# Fitting a minibinder to a PTS sugar transporter subunit

The target is PTS sugar transporter subunit IIB from Oceanobacillus, or possibly one domain of it: MIVEIRLDERLVHGQTMTNWMSFFGATHVLVVNEATANDPLQVTALKMAVTGNYKLLVTNTKKAADILNDERSKNFKIYVLCKTPQDVLELTQLVPGIKEVNLASYGRIEKANIPNRKELVSGQLIVDDEDLQTLREIESSGIKCVMHVLPATQRTKLNISALKH

The starting design is a minibinder of 71 residues: MSEEERRERRRLARVIRLILEYRGEPSEEIEEILAEIERQDDEEAIIKALQEAGFTKAEVELLLRALRRNQ

Structure prediction before any mutation:
Amino acid sequence: MIVEIRLDERLVHGQTMTNWMSFFGATHVLVVNEATANDPLQVTALKMAVTGNYKLLVTNTKKAADILNDERSKNFKIYVLCKTPQDVLELTQLVPGIKEVNLASYGRIEKANIPNRKELVSGQLIVDDEDLQTLREIESSGIKCVMHVLPATQRTKLNISALKH
Amino acid sequence: MSEEERRERRRLARVIRLILEYRGEPSEEIEEILAEIERQDDEEAIIKALQEAGFTKAEVELLLRALRRNQ
């Protein structure tokens, strides 16, 4: 079962992922980004950074959806990490029944040099026009968008369609 | 240093940066670690510098095998 779908451009960093895994009682981490999955050095780095008894898989949205739609995935608590808003949108289109996504962190690195970028949430959610359209499409499909950086921090319900920049 | 050796050093620096970022090391400490590794002249010295930066011997060996396999 999917315990969370998290947008975080840094994917795995520090104790963040470990804290979330413990919070949900998750056993599997599914990293969903094709560019990451096709870079052997990034896959190696993720495998070396994710320690303990967690099982890690790095893959694209189509293969991730096949795994998550398989009835056998219901036997595991799966924490899903997406790198970009497009990864989230594609996954939610391929996997039925997703009710919520955690838009925790995006754009500080990926959009650092984009002249028309918008800070939907200062320092946490930075987007270009395409990203904004993607996030609005996720929301308009009936999926609740929240921002929840760490388990102990404030969980904020976002209203992407009401944000103006 | 040959151009090929420079390319290998850049790939090593990239993967070390990725690992340290994924582990949550502050950027300033990452840059200091990478600068120390860059100063080393041979593989044995690089291995020692990595171990001093907190990588286990097993991690260093796995990393170097993964680098060579991607060449």

The site is a largely nonpolar helical stretch of the target, comprising P40, L41, Q42, T44, A45, L46, M48 and A49, together with loop residues D39 and R10 through G14. The binder meets it with helices 1 and 4. All structures here are predicted, and every verdict on binding is computed from their interfaces rather than measured.

Each trial mutates the baseline, the best design so far, and is compared with it.

## Helices 1 and 4 along the target helix

Q: Binder R23, in helix 1, donates a hydrogen bond to the backbone of target M48 and rests against target A49. What does R23E do?

A: Predicted binding is greatly reduced, and the mutation is dropped. The variant cannot be placed reliably on the target, so its contacts are unknown. Glutamate reverses the charge and cannot donate that hydrogen bond, either of which could explain the loss.

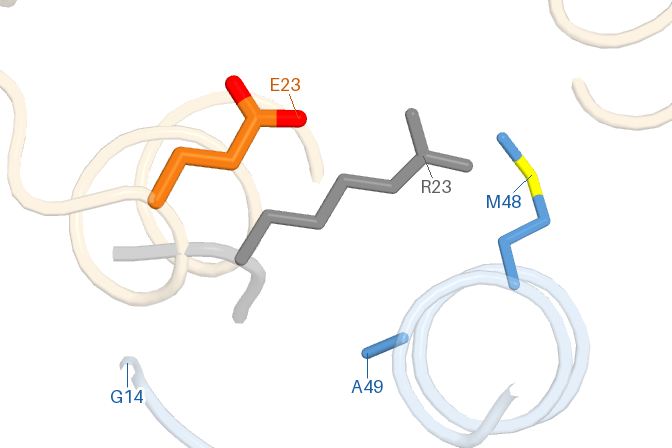
Binder mutation R23E beside target G14, M48 and A49, with the old side chain gray, the new one orange and target residues blue. These views use one predicted model apiece and draw its polar contacts as dashes; the text counts only contacts that most of the models share.

Q: Earlier in helix 1, binder V15 touches target L41, while binder L18 lies against target Q42 and A45. How do V15N and L18F fare together?

A: The pair scores below the baseline and is not kept. No dependable bound structure emerges. Asparagine may be too polar to sit against leucine, or phenylalanine too bulky for its space, but this trial cannot separate the two.

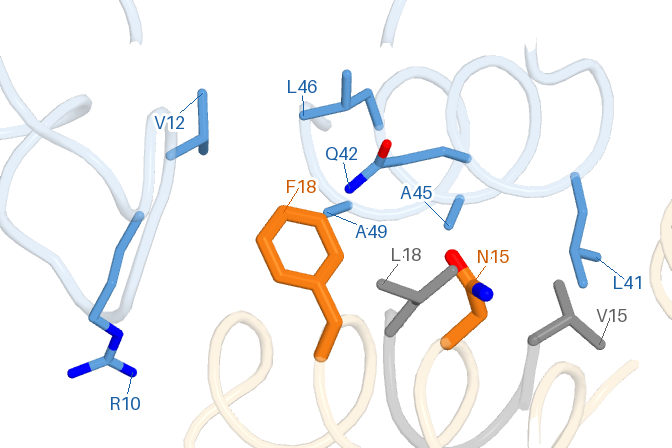
Binder mutations L18F and V15N near target residues including L41, Q42 and A45.

Q: Binder R23 meets target M48 and A49, and binder A66, in helix 4, sits against target T44. What follows from R23F with A66F?

A: This variant is expected to be a much weaker binder, so the baseline stands. Its placement is uncertain. Phenylalanine offers neither the charge nor the hydrogen bond of arginine, and a ring in place of the small A66 might crowd the target helix.

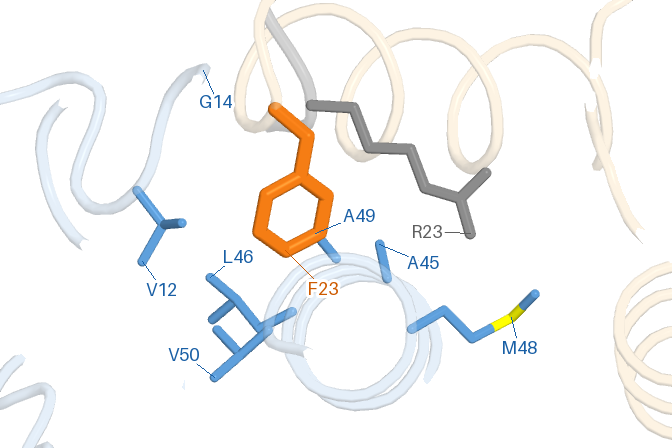
Binder mutation R23F, overlaid on the earlier design's pose, near target residues including M48, A49 and V50.

Q: Binder L63 touches target M48 from helix 4, while binder R23 bonds to that residue's backbone. What is the effect of R23I with L63R?

A: The combination scores far below the baseline and is discarded. With no trustworthy complex to inspect, chemistry suggests two possible costs: isoleucine removes a charged hydrogen bond donor, and arginine brings a charge to a nonpolar contact with methionine.

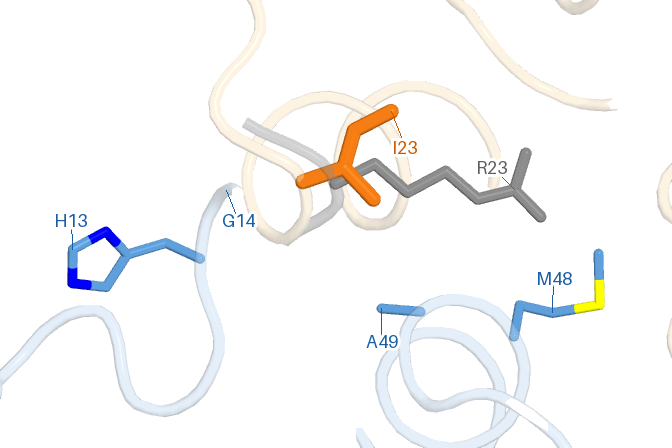
Binder mutation R23I with target H13, G14, M48 and A49.

Q: Near the end of helix 4, binder N70 leans on target P40. Does N70Q change anything?

A: Predicted binding is essentially unchanged, and N70 stays. The longer glutamine makes no consistent contact with the target, which suggests that touching P40 contributes little.

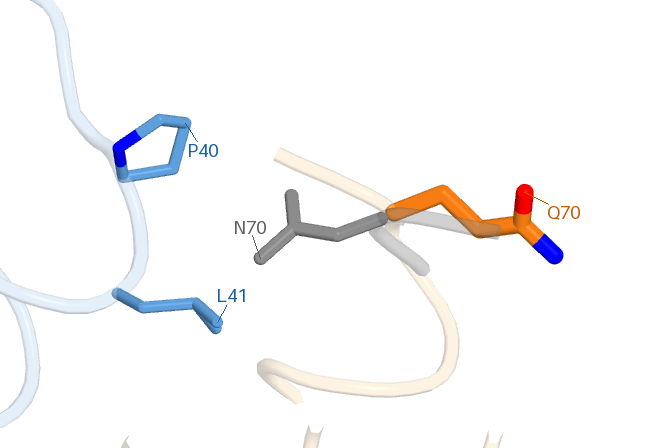
Binder mutation N70Q beside target P40 and L41.

Q: Binder L18 lies against target Q42 and A45. What happens with L18Q alone?

A: Predicted binding is sharply reduced, and leucine is retained. The variant has no well-defined position on the target. Glutamine is roughly as large as leucine but ends in a polar amide, so the likely cost is lost hydrophobic packing.

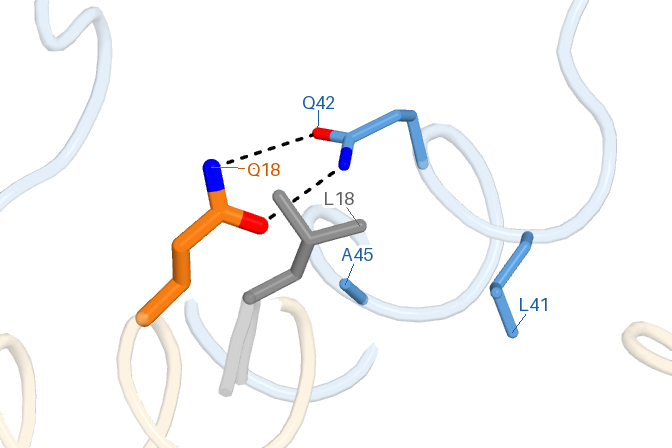
Binder mutation L18Q facing target L41, Q42 and A45.

Q: L18G replaces the same binder leucine, over target Q42 and A45, with glycine. How does it compare?

A: It too scores far below the baseline and is set aside, again without a reliable bound structure. Glycine has no side chain to pack and tends to destabilize helices. Together, the mutations at position 18 suggest that it suits a medium-sized nonpolar residue.

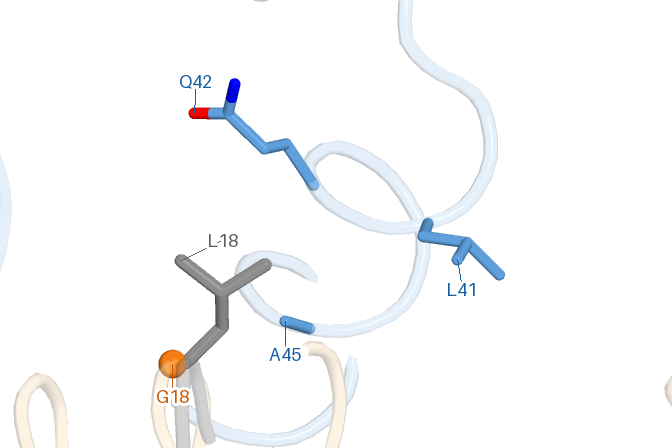
Binder mutation L18G, superimposed on the earlier design's pose, with target L41, Q42 and A45.

## The target loops and the ends of the helical patch

Q: Binder E21 only grazes target R10 and H13, while binder R23 contacts target M48 and A49. What comes of E21R with R23Y?

A: A much weaker binder is expected, and neither mutation is kept. The new contacts cannot be established. Binder R21 might be repelled by target R10, while tyrosine at position 23 trades a flexible, positive side chain for a neutral ring.

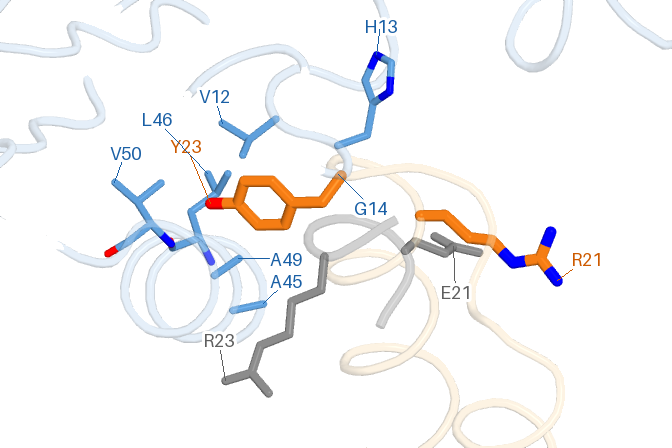
Binder mutations R23Y and E21R, placed on the earlier design's pose, near target residues including H13, G14 and A49.

Q: Binder R23 bonds to the backbone of target M48 and touches target A49, and binder L63 also contacts M48. What about R23K with L63I?

A: Predicted binding is improved, and both mutations enter the baseline. Binder K23 still touches target A49 but lacks the backbone hydrogen bond, and binder I63 keeps the contact with target M48. Elsewhere, binder L67 now reaches target L41.

The hydrogen bond therefore seems dispensable. What arginine and lysine share, and the other residues tried at position 23 lack, is a long, positively charged side chain. The gain itself could come from either mutation or both.

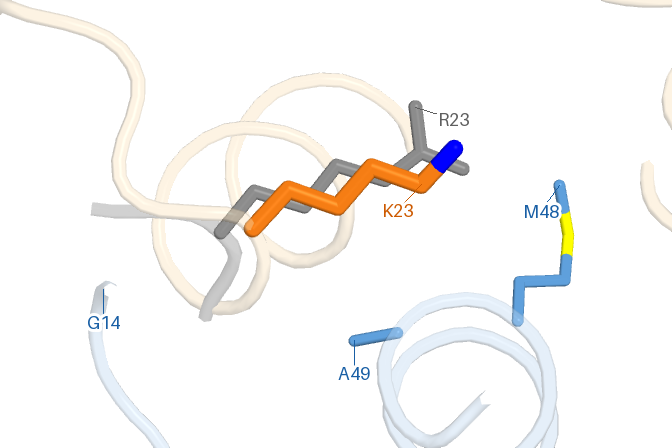
Binder mutation R23K next to target G14, M48 and A49.

Q: Binder R14 forms a salt bridge with target D39, and binder E21 now brushes target R10, V12, H13 and G14. How does the design respond to R14N with E21D?

A: It scores far below the baseline, which keeps R14 and E21. No bound arrangement is predicted with confidence. Short, neutral asparagine cannot form the salt bridge, a plausible cause, although shortening the acid at position 21 may also matter.

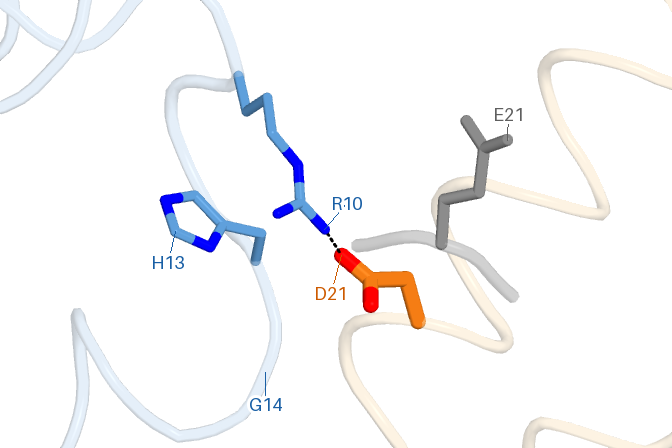
Binder mutation E21D near target R10, H13 and G14.

## Around target L41 and T44

Q: In the current baseline, binder L62 makes only glancing contact with target T44, and binder L67 rests on target L41. What do L62A and L67F do?

A: They greatly reduce predicted binding, so both leucines remain. The variant's placement is unresolved. Alanine may leave helix 4 less well packed, or the phenylalanine ring may fit poorly beside L41.

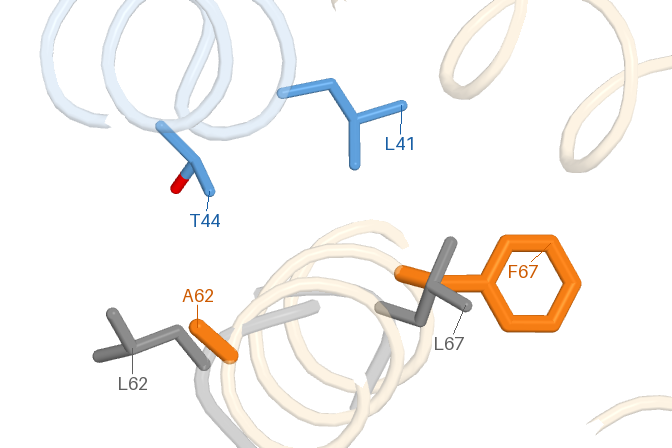
Binder mutations L67F and L62A with target L41 and T44.

Q: Binder R11, in helix 1, just skims target L41, and binder E25, in a loop, has no lasting contact with the target. Where do R11L and E25R leave the design?

A: It scores above the baseline, and both mutations carry forward. Binder L11 packs against target L41, while binder R25 still has no stable partner on the target. Binder L18 also gains contact with L41, and binder Y22 gains a hydrogen bond to target Q42. Meanwhile, binder F55 and L67 lose their contacts with target M48 and L41, respectively.

Better nonpolar packing around L41 is a reasonable explanation, but an effect of the charge reversal at position 25 cannot be excluded.

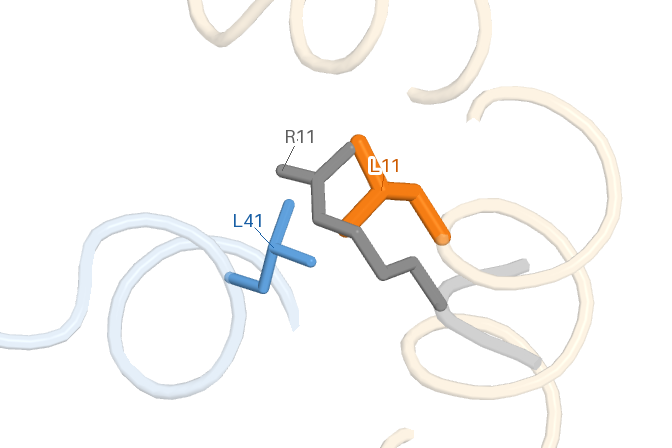
Binder mutation R11L beside target L41.

Q: One helical turn along, binder V15 also touches target L41. What is the result of V15L?

A: The variant is expected to be a much stronger binder and becomes the baseline. Binder L15 spans target L41 and T44. Binder R14 now packs against L41 too, while binder L11 loses that contact.

Here a single mutation accounts for the gain. Leucine probably fills space that valine cannot reach while keeping the contact nonpolar, and its greater preference for helices may help.

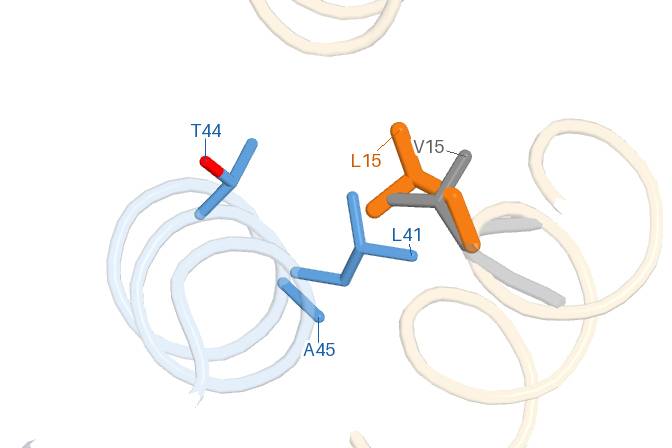
Binder mutation V15L facing target L41, T44 and A45.

Q: With binder L15 lying across target L41 and T44, what does L15Y bring?

A: Predicted binding is greatly reduced, and L15 stays. Tyrosine touches target L41, T44 and also A45, but the surrounding contacts shift. Binder L18 moves from target L41 to A45, and binder R14 loses L41. Target M48 gains a backbone hydrogen bond from binder K23 and packing from binder F55, while binder Y22 loses its backbone hydrogen bond with target G14.

The large ring probably nudges helix 1 out of its preferred seat. New contacts need not mean a better fit.

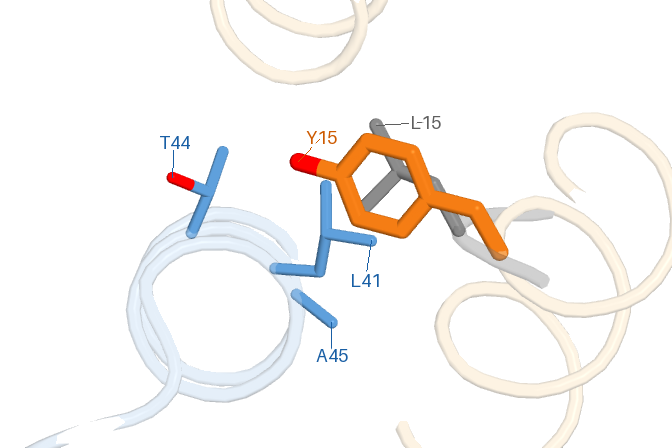
Binder mutation L15Y facing target L41, T44 and A45.

## Around target A45 and M48

Q: Binder E59, in helix 4, lies against target M48. How does E59D compare?

A: It scores about level with the baseline, so E59 is retained. Aspartate still touches M48, and binder L15 picks up target A45. The length of this acidic side chain appears to matter little.

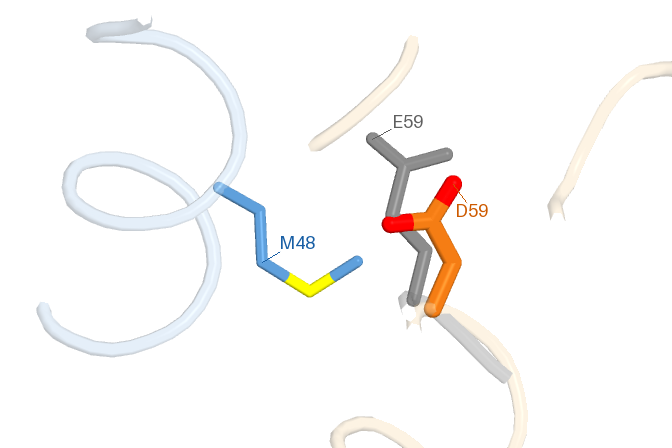
Binder mutation E59D beside target M48.

Q: Binder I19 contacts target A45 and M48. Binder Y22 covers target V12, A45 and L46, hydrogen bonds to target Q42, and pairs backbone to backbone with target G14. What happens with I19F and Y22E?

A: The variant scores far below the baseline and is not adopted. Its position on the target is in doubt. Glutamate would put a charge where an aromatic ring covers nonpolar surface, and phenylalanine may be too large at position 19. Neither mutation is tested alone.

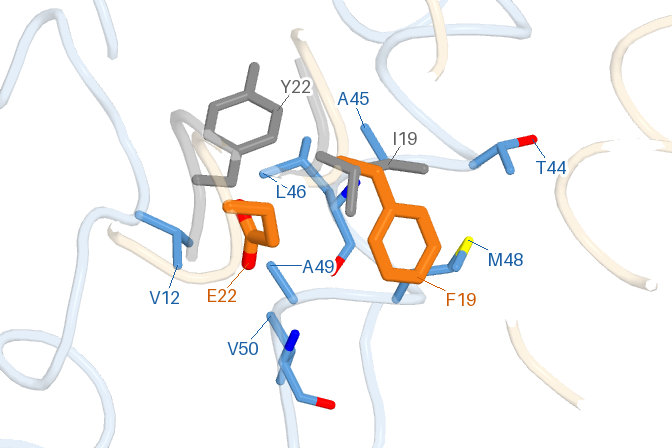
Binder mutations Y22E and I19F, overlaid on the earlier design's pose, near target residues including V12, A45, L46 and M48.

## The whole interface

The best design carries R11L, V15L, R23K, E25R and L63I: MSEEERRERRLLARLIRLILEYKGRPSEEIEEILAEIERQDDEEAIIKALQEAGFTKAEVELILRALRRNQ

It scores far above the starting design, and its interface is predicted with confidence.

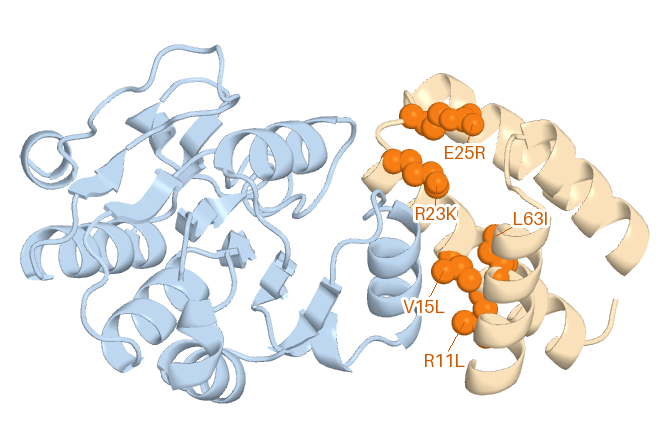
The final complex, with the target pale blue, the binder pale orange and side chains that differ from the start as orange spheres.

The predictions favor a binder whose helix 1 lays medium-sized nonpolar side chains along the target helix. The clearest evidence is for binder L15, over target L41 and T44, and binder L18, over target L41 and Q42. Binder I19 continues this strip across target A45 and M48.

Paired mutations support the flanking choices less directly. These are arginine at binder position 14 for the salt bridge with target D39, tyrosine at 22 between the target's loop and helix, and a long positive side chain at 23 beside target A49. Binder L11 and R25 are favored as a pair, though neither holds a steady target contact in the final model.

Helix 4 surrounds target M48 with binder E59, L62 and I63, and sets the small A66 against target T44. Its polar positions look more tolerant, accepting aspartate at 59 and glutamine at 70 with little change in predicted binding.

The predictions argue against tyrosine at binder position 15, glutamine or glycine at 18, and glutamate at 23. More tentatively, they disfavor a neutral residue at 14 or 23, asparagine at 15, an acid at 22, arginine at 63, and phenylalanine in place of the smaller nonpolar residues at the interface.